Reading the interface of a minibinder for molybdopterin converting factor

The target is molybdopterin converting factor, or possibly one domain of it.

Target sequence: MEIQIISFGKISEFIAHQKLEISDISNTDELKAYLETSFPLLSNMKYKLSLNKDIVQENTAISNQDTVGIMPPFSGG

The starting minibinder has 85 residues: QFFFEGFSEAEQRRARRLVRKFLARVAGEGISPEVMRAFERSLSQKELARRLRRILRTEPDPEKAQERIFTRLLTALEEAKIALQ

A model of the two together, with the target as the first chain:
Amino acid sequence: MEIQIISFGKISEFIAHQKLEISDISNTDELKAYLETSFPLLSNMKYKLSLNKDIVQENTAISNQDTVGIMPPFSGG
Amino acid sequence: QFFFEGFSEAEQRRARRLVRKFLARVAGEGISPEVMRAFERSLSQKELARRLRRILRTEPDPEKAQERIFTRLLTALEEAKIALQ
Repeated sequence: MEIQIISFGKISEFIAHQKLEISDISNTDELKAYLETSFPLLSNMKYKLSLNKDIVQENTAISNQDTVGIMPPFSGG
Repeated sequence: QFFFEGFSEAEQRRARRLVRKFLARVAGEGISPEVMRAFERSLSQKELARRLRRILRTEPDPEKAQERIFTRLLTALEEAKIALQ
């Protein structure tokens, strides 16, 4: 399947906006592991995923043509 | 300044405060005036307003509501950047 990656903030410095072809990934937990393997800097920082403009709060299925955002957390004021 | 169609006055005040807080957090990102104007125009759109209103009315935890709203605002900002490239 193909998904769109959109990166935000400092994450965009090392992960470009891109279309990603994936074959063995079907949910956000699996995608998170793939991204941390592909971009090890993610494993050392706090970040959140969004799926189709909604923040991911639990493991969620990914469908073809979904948009995944990779963003810094917005906790605290 | 910002007007969100379909919001009560209390919701307008809360949404405006959250937008200002969001903008303060992204101020260091080097956002061009043209991107900022496009982002501000997107805040007038009915679809975005409807999504933000749903969050304000259905999410009782204010920290979770802020996180969900900021996610929508960040997405709108990035879409504005892409549209101007």

The site on the target includes strand residues Ile6, Phe8, Lys48, Ser50, Thr67, Gly69 and Met71, and loop residues His17, Asn52, Lys53, Asp54, Ile55, Gln57 and Phe74. The starting binder meets it mainly through helix 4. All complexes here are modeled, so structures and outcomes alike are predictions rather than measurements. Every edit is to the binder, and each variant is built from and compared with the best design so far, called the reference.

1. What follows from Glu79 to Pro and Ile82 to Asp, both in helix 4? Result: the variant is inferior by the score, with no reliable pose. In the reference, Glu79 forms a salt bridge with target Lys53 and Ile82 rests against target His17. Proline removes the charge and may distort the helix, while aspartate gives up nonpolar surface. Either could be responsible.

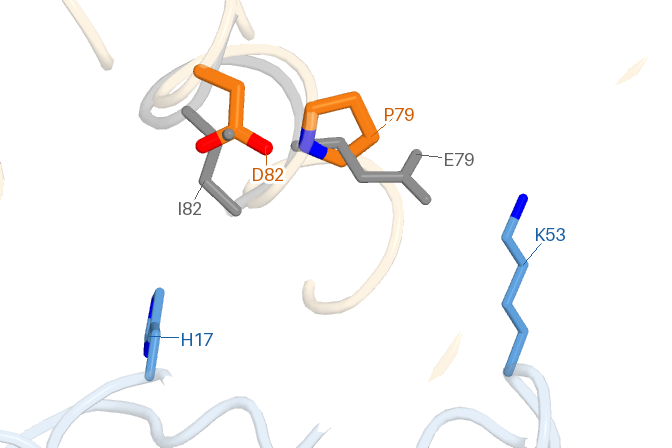
Glu79 to Pro and Ile82 to Asp near target His17 and Lys53, with old side chains gray, new ones orange and target residues blue. These views use one predicted model apiece and draw its polar contacts as dashes; the description keeps to bonds found in a majority of the models.

2. How do Glu29 to Tyr in a loop and Lys64 to Arg, Glu67 to Leu and Glu78 to Gln in helix 4 fare together? Result: the calculation disfavors them and cannot place the binder confidently. Glu67 ordinarily pairs with target Lys48, which leucine cannot do, and Glu78 hydrogen-bonds to target His17. Losing these acids may matter, though no edit is isolated.

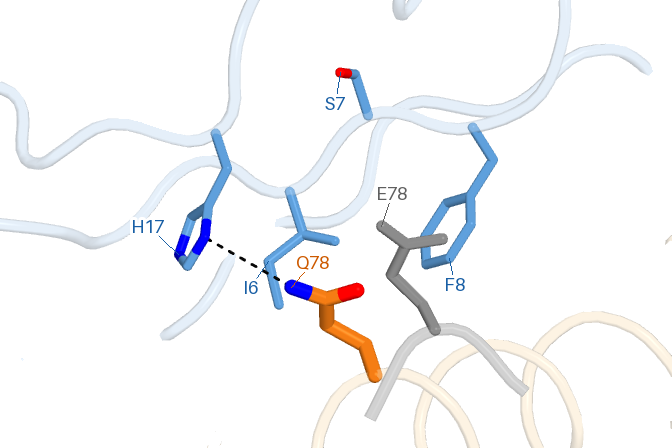
Glu78 to Gln beside target Phe8 and His17.

3. What about Glu29 to Tyr with Glu78 to Met? Result: predicted affinity decreases, and the pose is uncertain. Methionine could cover target Phe8 as Glu78 does, but is a poor substitute in the hydrogen bond to target His17. Tyr29 appears in this variant and the previous one, so it too could be the cause.

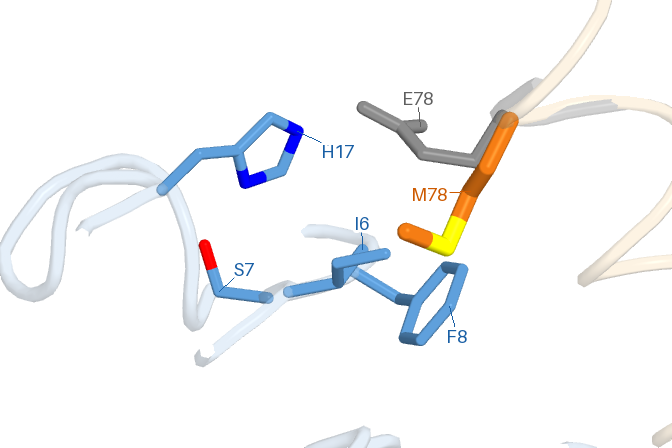
Glu78 to Met, overlaid on the reference pose, near target Phe8 and His17.

4. What does Thr75 to Ile do on its own in helix 4? Result: the variant is more likely to bind, by the model, and becomes the reference. Threonine lies against target Lys53; isoleucine also reaches target Phe8, suggesting that added nonpolar surface suits this spot. Nearby, binder Arg68 takes over from Arg72 in pairing with target Asp54, and binder Arg51 replaces Arg72 in bonding to the target Lys53 backbone.

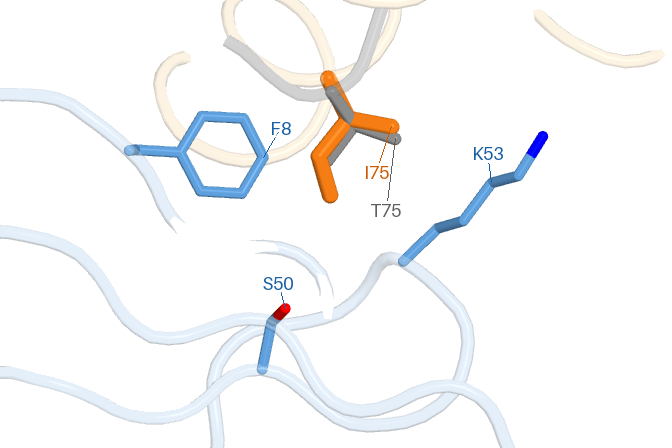
Thr75 to Ile with target Phe8, Ser50 and Lys53.

5. How does the model treat Pro60 to Lys in a loop and Lys64 to Val in helix 4? Result: predicted affinity increases, and both edits are carried forward. Position 60 has no lasting target contact before or after, and Val64 only grazes target Gln57, which Lys64 leans on. The contacts do not explain the gain.

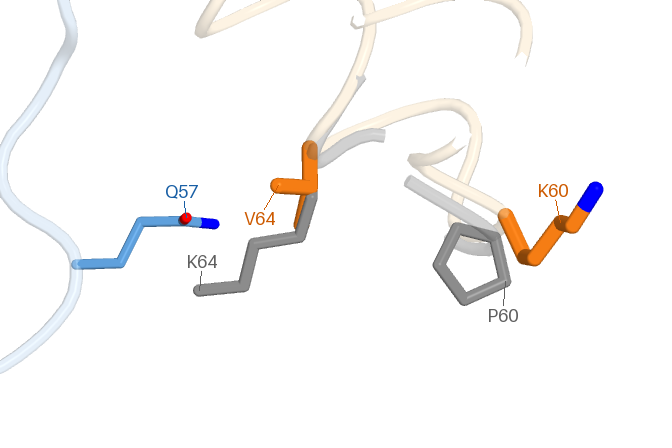
Pro60 to Lys and Lys64 to Val with target Gln57.

6. What comes of Val19 to Ile in helix 1, Arg57 to Lys in helix 3, and Arg68 to Leu and Leu74 to Ile in helix 4? Result: the variant is far inferior by the score and lacks a dependable pose. Leu68 cannot keep the salt bridge to target Asp54. Leu74 nestles among target Phe8, Met71 and Phe74, where isoleucine, branching nearer the backbone, may fit poorly. The other positions make no steady contact.

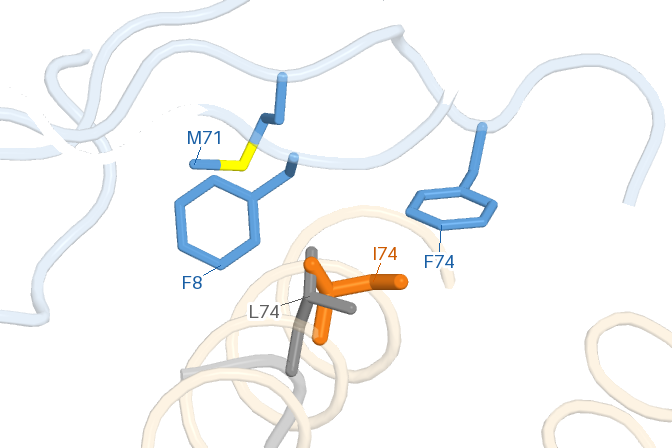
Leu74 to Ile with target Phe8, Met71 and Phe74.

7. Where does Phe22 to Ile in helix 1 lead when joined by Arg72 to Glu, Ile75 to Val and Glu78 to Phe in helix 4? Result: the calculation strongly disfavors the set, and placement is unreliable. Glu72 would remove a like charge near target Lys53, but Val75 offers target Phe8 less surface and Phe78 cannot hydrogen-bond to target His17. Their separate effects are unknown.

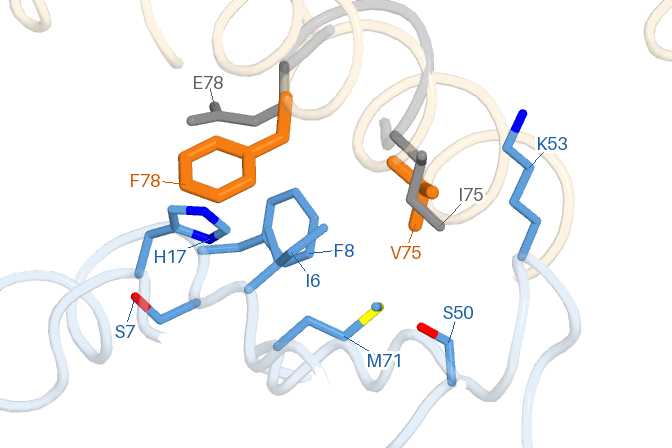
Ile75 to Val and Glu78 to Phe near target Phe8, His17 and Lys53.

8. What happens with Thr71 to Tyr and Arg72 to Ala in helix 4? Result: the variant is less likely to bind, by the model. Tyr71 keeps threonine's contacts with target Ile55 and Met71, adds target Lys48, Pro73 and Phe74, and hydrogen-bonds to the last one's backbone. However, the binder shifts, Ala72 lets go of target Lys53, and binder Leu74 leaves target Phe8. The new contacts may come at the expense of better ones.

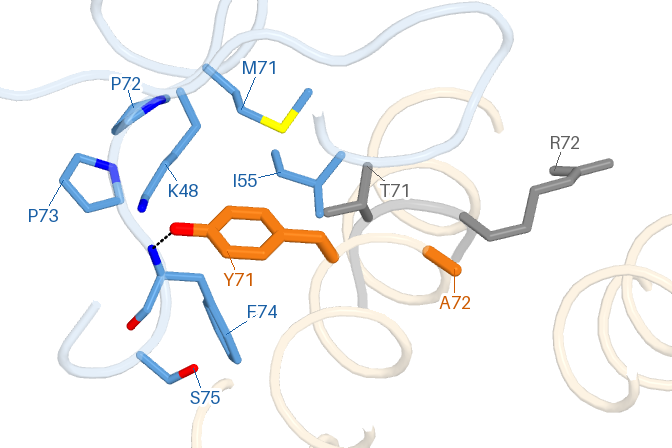
Thr71 to Tyr and Arg72 to Ala with target Lys48, Ile55, Met71 and Phe74.

9. How do Phe22 to Tyr and Arg25 to Ser in helix 1, Arg51 to Glu in helix 3 and Glu67 to Val in helix 4 perform? Result: predicted affinity decreases sharply, with no trustworthy pose. In the reference, Arg25 bonds to the backbone of target Ser75 and Gly76, Arg51 to that of target Lys53, and Glu67 pairs with target Lys48. The replacements probably forfeit these links together.

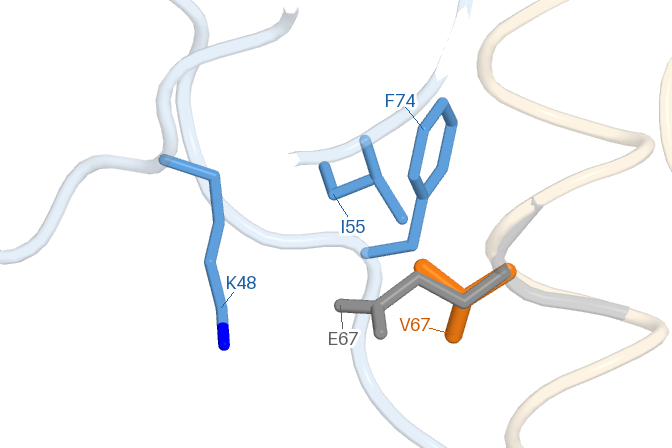
Glu67 to Val, overlaid on the reference pose, near target Lys48, Ile55 and Phe74.

10. What of Lys21 to Ile in helix 1 with Thr71 to Ile, Arg72 to Phe and Leu74 to Tyr in helix 4? Result: binding is much less likely, by the model, which finds no convincing arrangement. Thr71 and Leu74 both touch target Met71, and enlarging both may crowd that surface, although the edits cannot be separated.

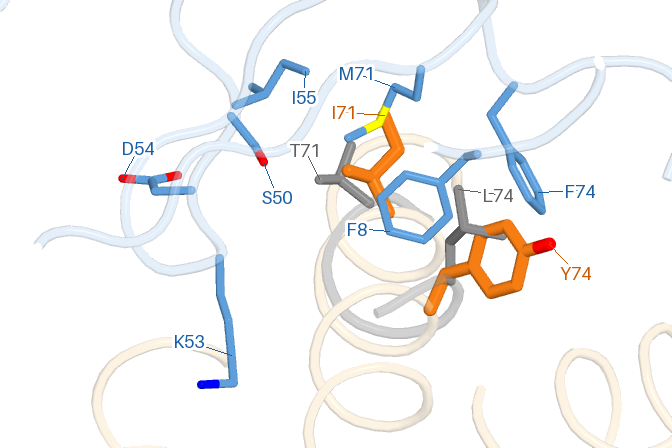
Thr71 to Ile and Leu74 to Tyr near target Phe8, Ile55, Met71 and Phe74.

11. What is the effect of Lys46 to Arg in helix 3 and Leu74 to Gly in helix 4? Result: the variant is strongly disfavored by the calculation. Position 46 stays clear of the target. Gly74 loses leucine's packing on target Phe8 and Met71 and scarcely brushes target Phe74. The missing side chain is the likely cause, and glycine may also loosen the helix.

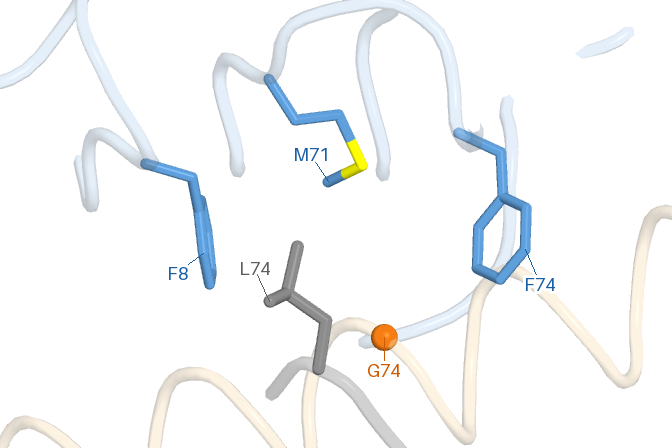
Leu74 to Gly with target Phe8, Met71 and Phe74.

12. Does Ala49 to Leu in helix 3 change anything? Result: predicted affinity is about the same, and the reference stays. Neither side chain engages the target steadily.

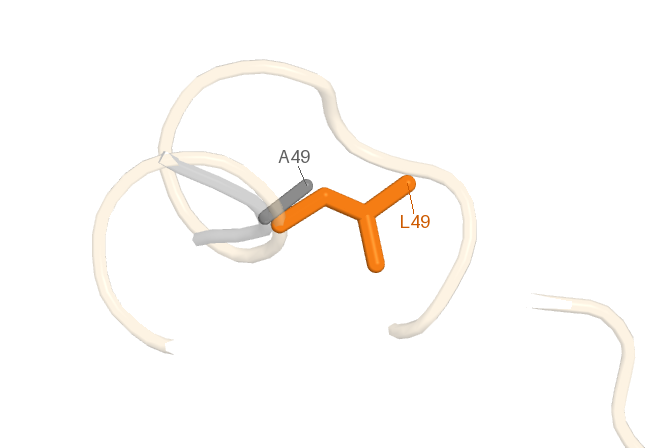
Ala49 to Leu, with no target residue near enough to draw.

13. How does Glu59 to Ser in a loop combine with Phe70 to Leu, Leu74 to Met and Ile75 to Leu in helix 4? Result: the variant scores as far inferior, and its pose is unresolved. The helix edits stay hydrophobic but reshape the surface meeting target Phe8, Met71 and Phe74. Shape may therefore matter as well as nonpolar character.

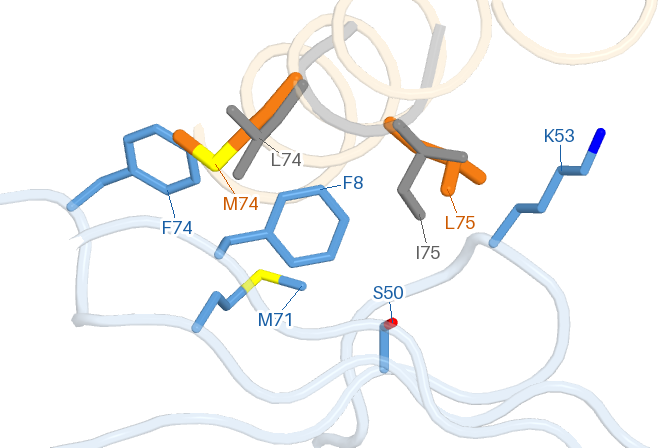
Leu74 to Met and Ile75 to Leu, overlaid on the reference pose, near target Phe8, Met71 and Phe74.

14. What do Glu5 to Lys in a loop, Val26 to Thr in helix 1, Glu40 to Arg in helix 2 and Ala49 to Leu in helix 3 bring? Result: the calculation favors the variant, making it the reference. None of these positions holds a target contact before or after, so the interface offers no explanation. Leu49 alone made little difference, suggesting that the other edits contribute.

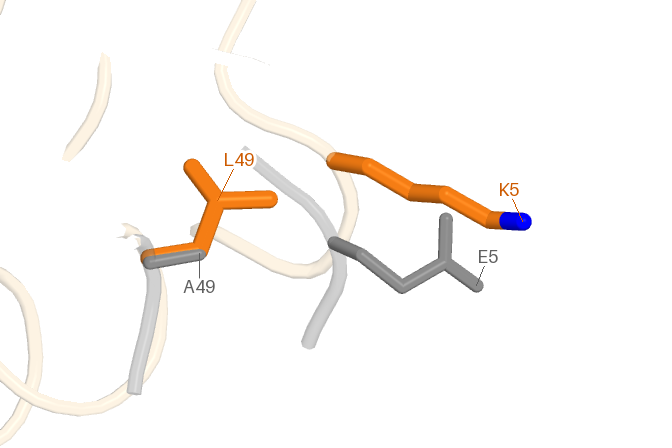
Glu5 to Lys and Ala49 to Leu, with no target residue within drawing range.

15. What follows Lys21 to Asn in helix 1 with Leu74 to Pro, Ile75 to Val and Glu79 to Asp in helix 4? Result: predicted affinity decreases greatly, and no pose is credible. Proline probably disrupts the helix where Leu74 meets target Phe8, Met71 and Phe74. The shorter Val75 and Asp79 may also struggle to reach target Lys53.

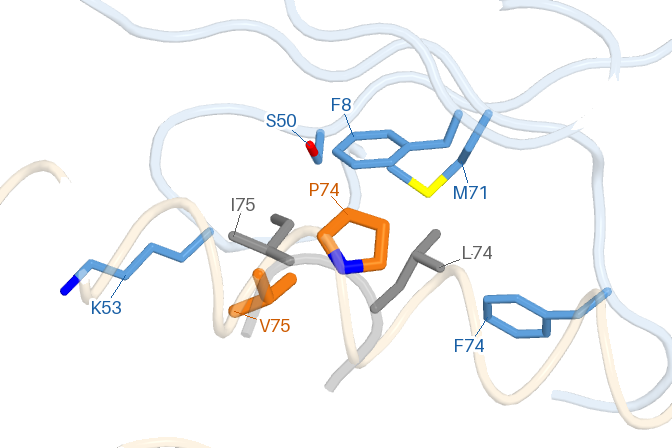
Leu74 to Pro and Ile75 to Val near target Phe8, Lys53, Met71 and Phe74.

16. How do Arg25 to Lys in helix 1 and Ile75 to Phe in helix 4 compare with the reference? Result: the variant is superior by the score, and both edits are kept. Position 25 only skims the target either way. Ile75 packs on just target Lys53 in this reference, whereas Phe75 also covers target Ile6, Phe8 and Thr67. That broader packing plausibly drives the gain, though it is not tested alone.

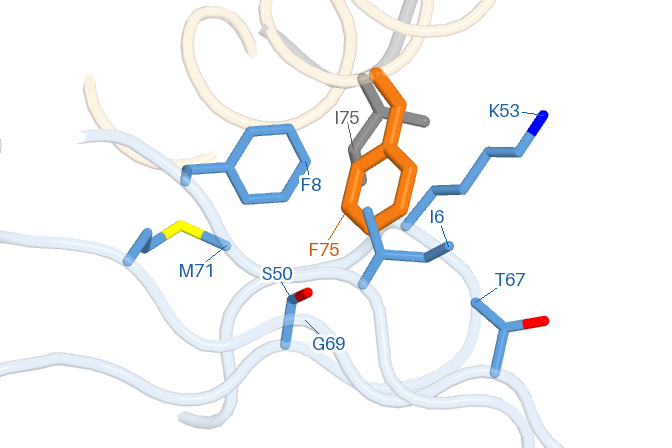
Ile75 to Phe with target Ile6, Phe8, Lys53 and Thr67.

17. What happens with Thr71 to Trp and Ile82 to Leu in helix 4? Result: the model rates binding as less likely. Trp71 trades threonine's contacts with target Lys53 and Asp54 for a wide patch including target Phe8, Lys48, Ile55 and Phe74, while Leu82 settles against target His17. The contacts do not explain the loss, though the ring may be too bulky here.

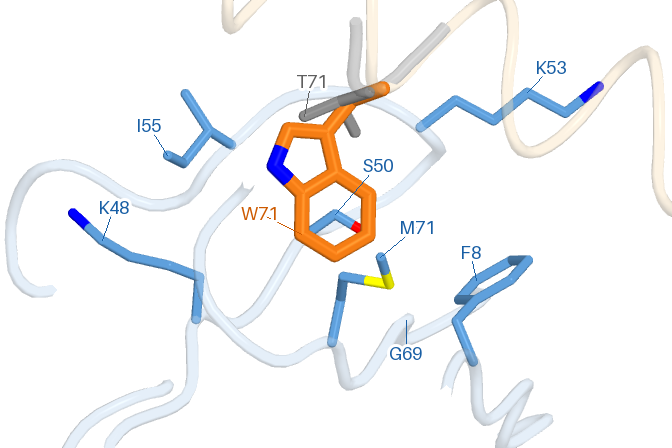
Thr71 to Trp with target Phe8, Lys48, Lys53, Ile55 and Met71.

18. How do Thr71 to Phe, Arg72 to Ala, Leu74 to Gly and Phe75 to Val fare in helix 4? Result: the calculation heavily disfavors them and leaves the pose in doubt. Ala72 cannot make arginine's hydrogen bond to the target Lys53 backbone, and Gly74 and Val75 remove much of the surface covering target Phe8. A ring at 71 apparently does not compensate.

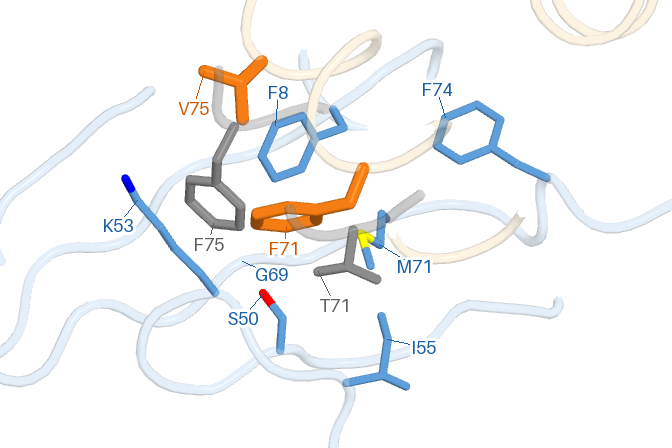
Thr71 to Phe and Phe75 to Val near target Phe8, Lys53, Ile55 and Met71.

The best design overall is variant 16, far superior to the start by the score and with a confidently predicted interface. It carries Glu5 to Lys, Arg25 to Lys, Val26 to Thr, Glu40 to Arg, Ala49 to Leu, Pro60 to Lys, Lys64 to Val and Thr75 to Phe.

Final sequence: QFFFKGFSEAEQRRARRLVRKFLAKTAGEGISPEVMRAFRRSLSQKELLRRLRRILRTEKDPEVAQERIFTRLLFALEEAKIALQ

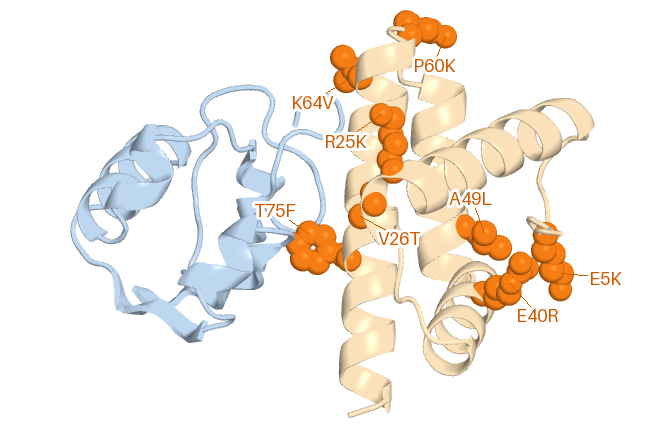
The final complex, with the target pale blue, the binder pale orange and side chains that differ from the start as orange spheres.

The predictions favor a helix with a well-fitted hydrophobic center. Binder Leu74 sits among target Phe8, Met71 and Phe74, with binder Phe70 also against that last ring. Position 75 does best with a large nonpolar side chain, phenylalanine spanning target Ile6, Phe8, Lys53 and Thr67. Position 71 appears best left as a compact threonine.

Around this center, the favored design keeps polar partners: binder Glu67 for target Lys48 and Gln57, Arg68 for target Asp54, Arg72 for the target Lys53 backbone, Glu78 for target His17, and Glu79 for the target Lys53 side chain. Their individual importance is uncertain, because each was changed only alongside other residues.

With the same caution, the predictions argue against replacing Leu74, placing an aromatic ring at 71, putting proline or glycine in helix 4, or stripping away its charged partners. Additional contacts help in the model only when the side chain suits the site.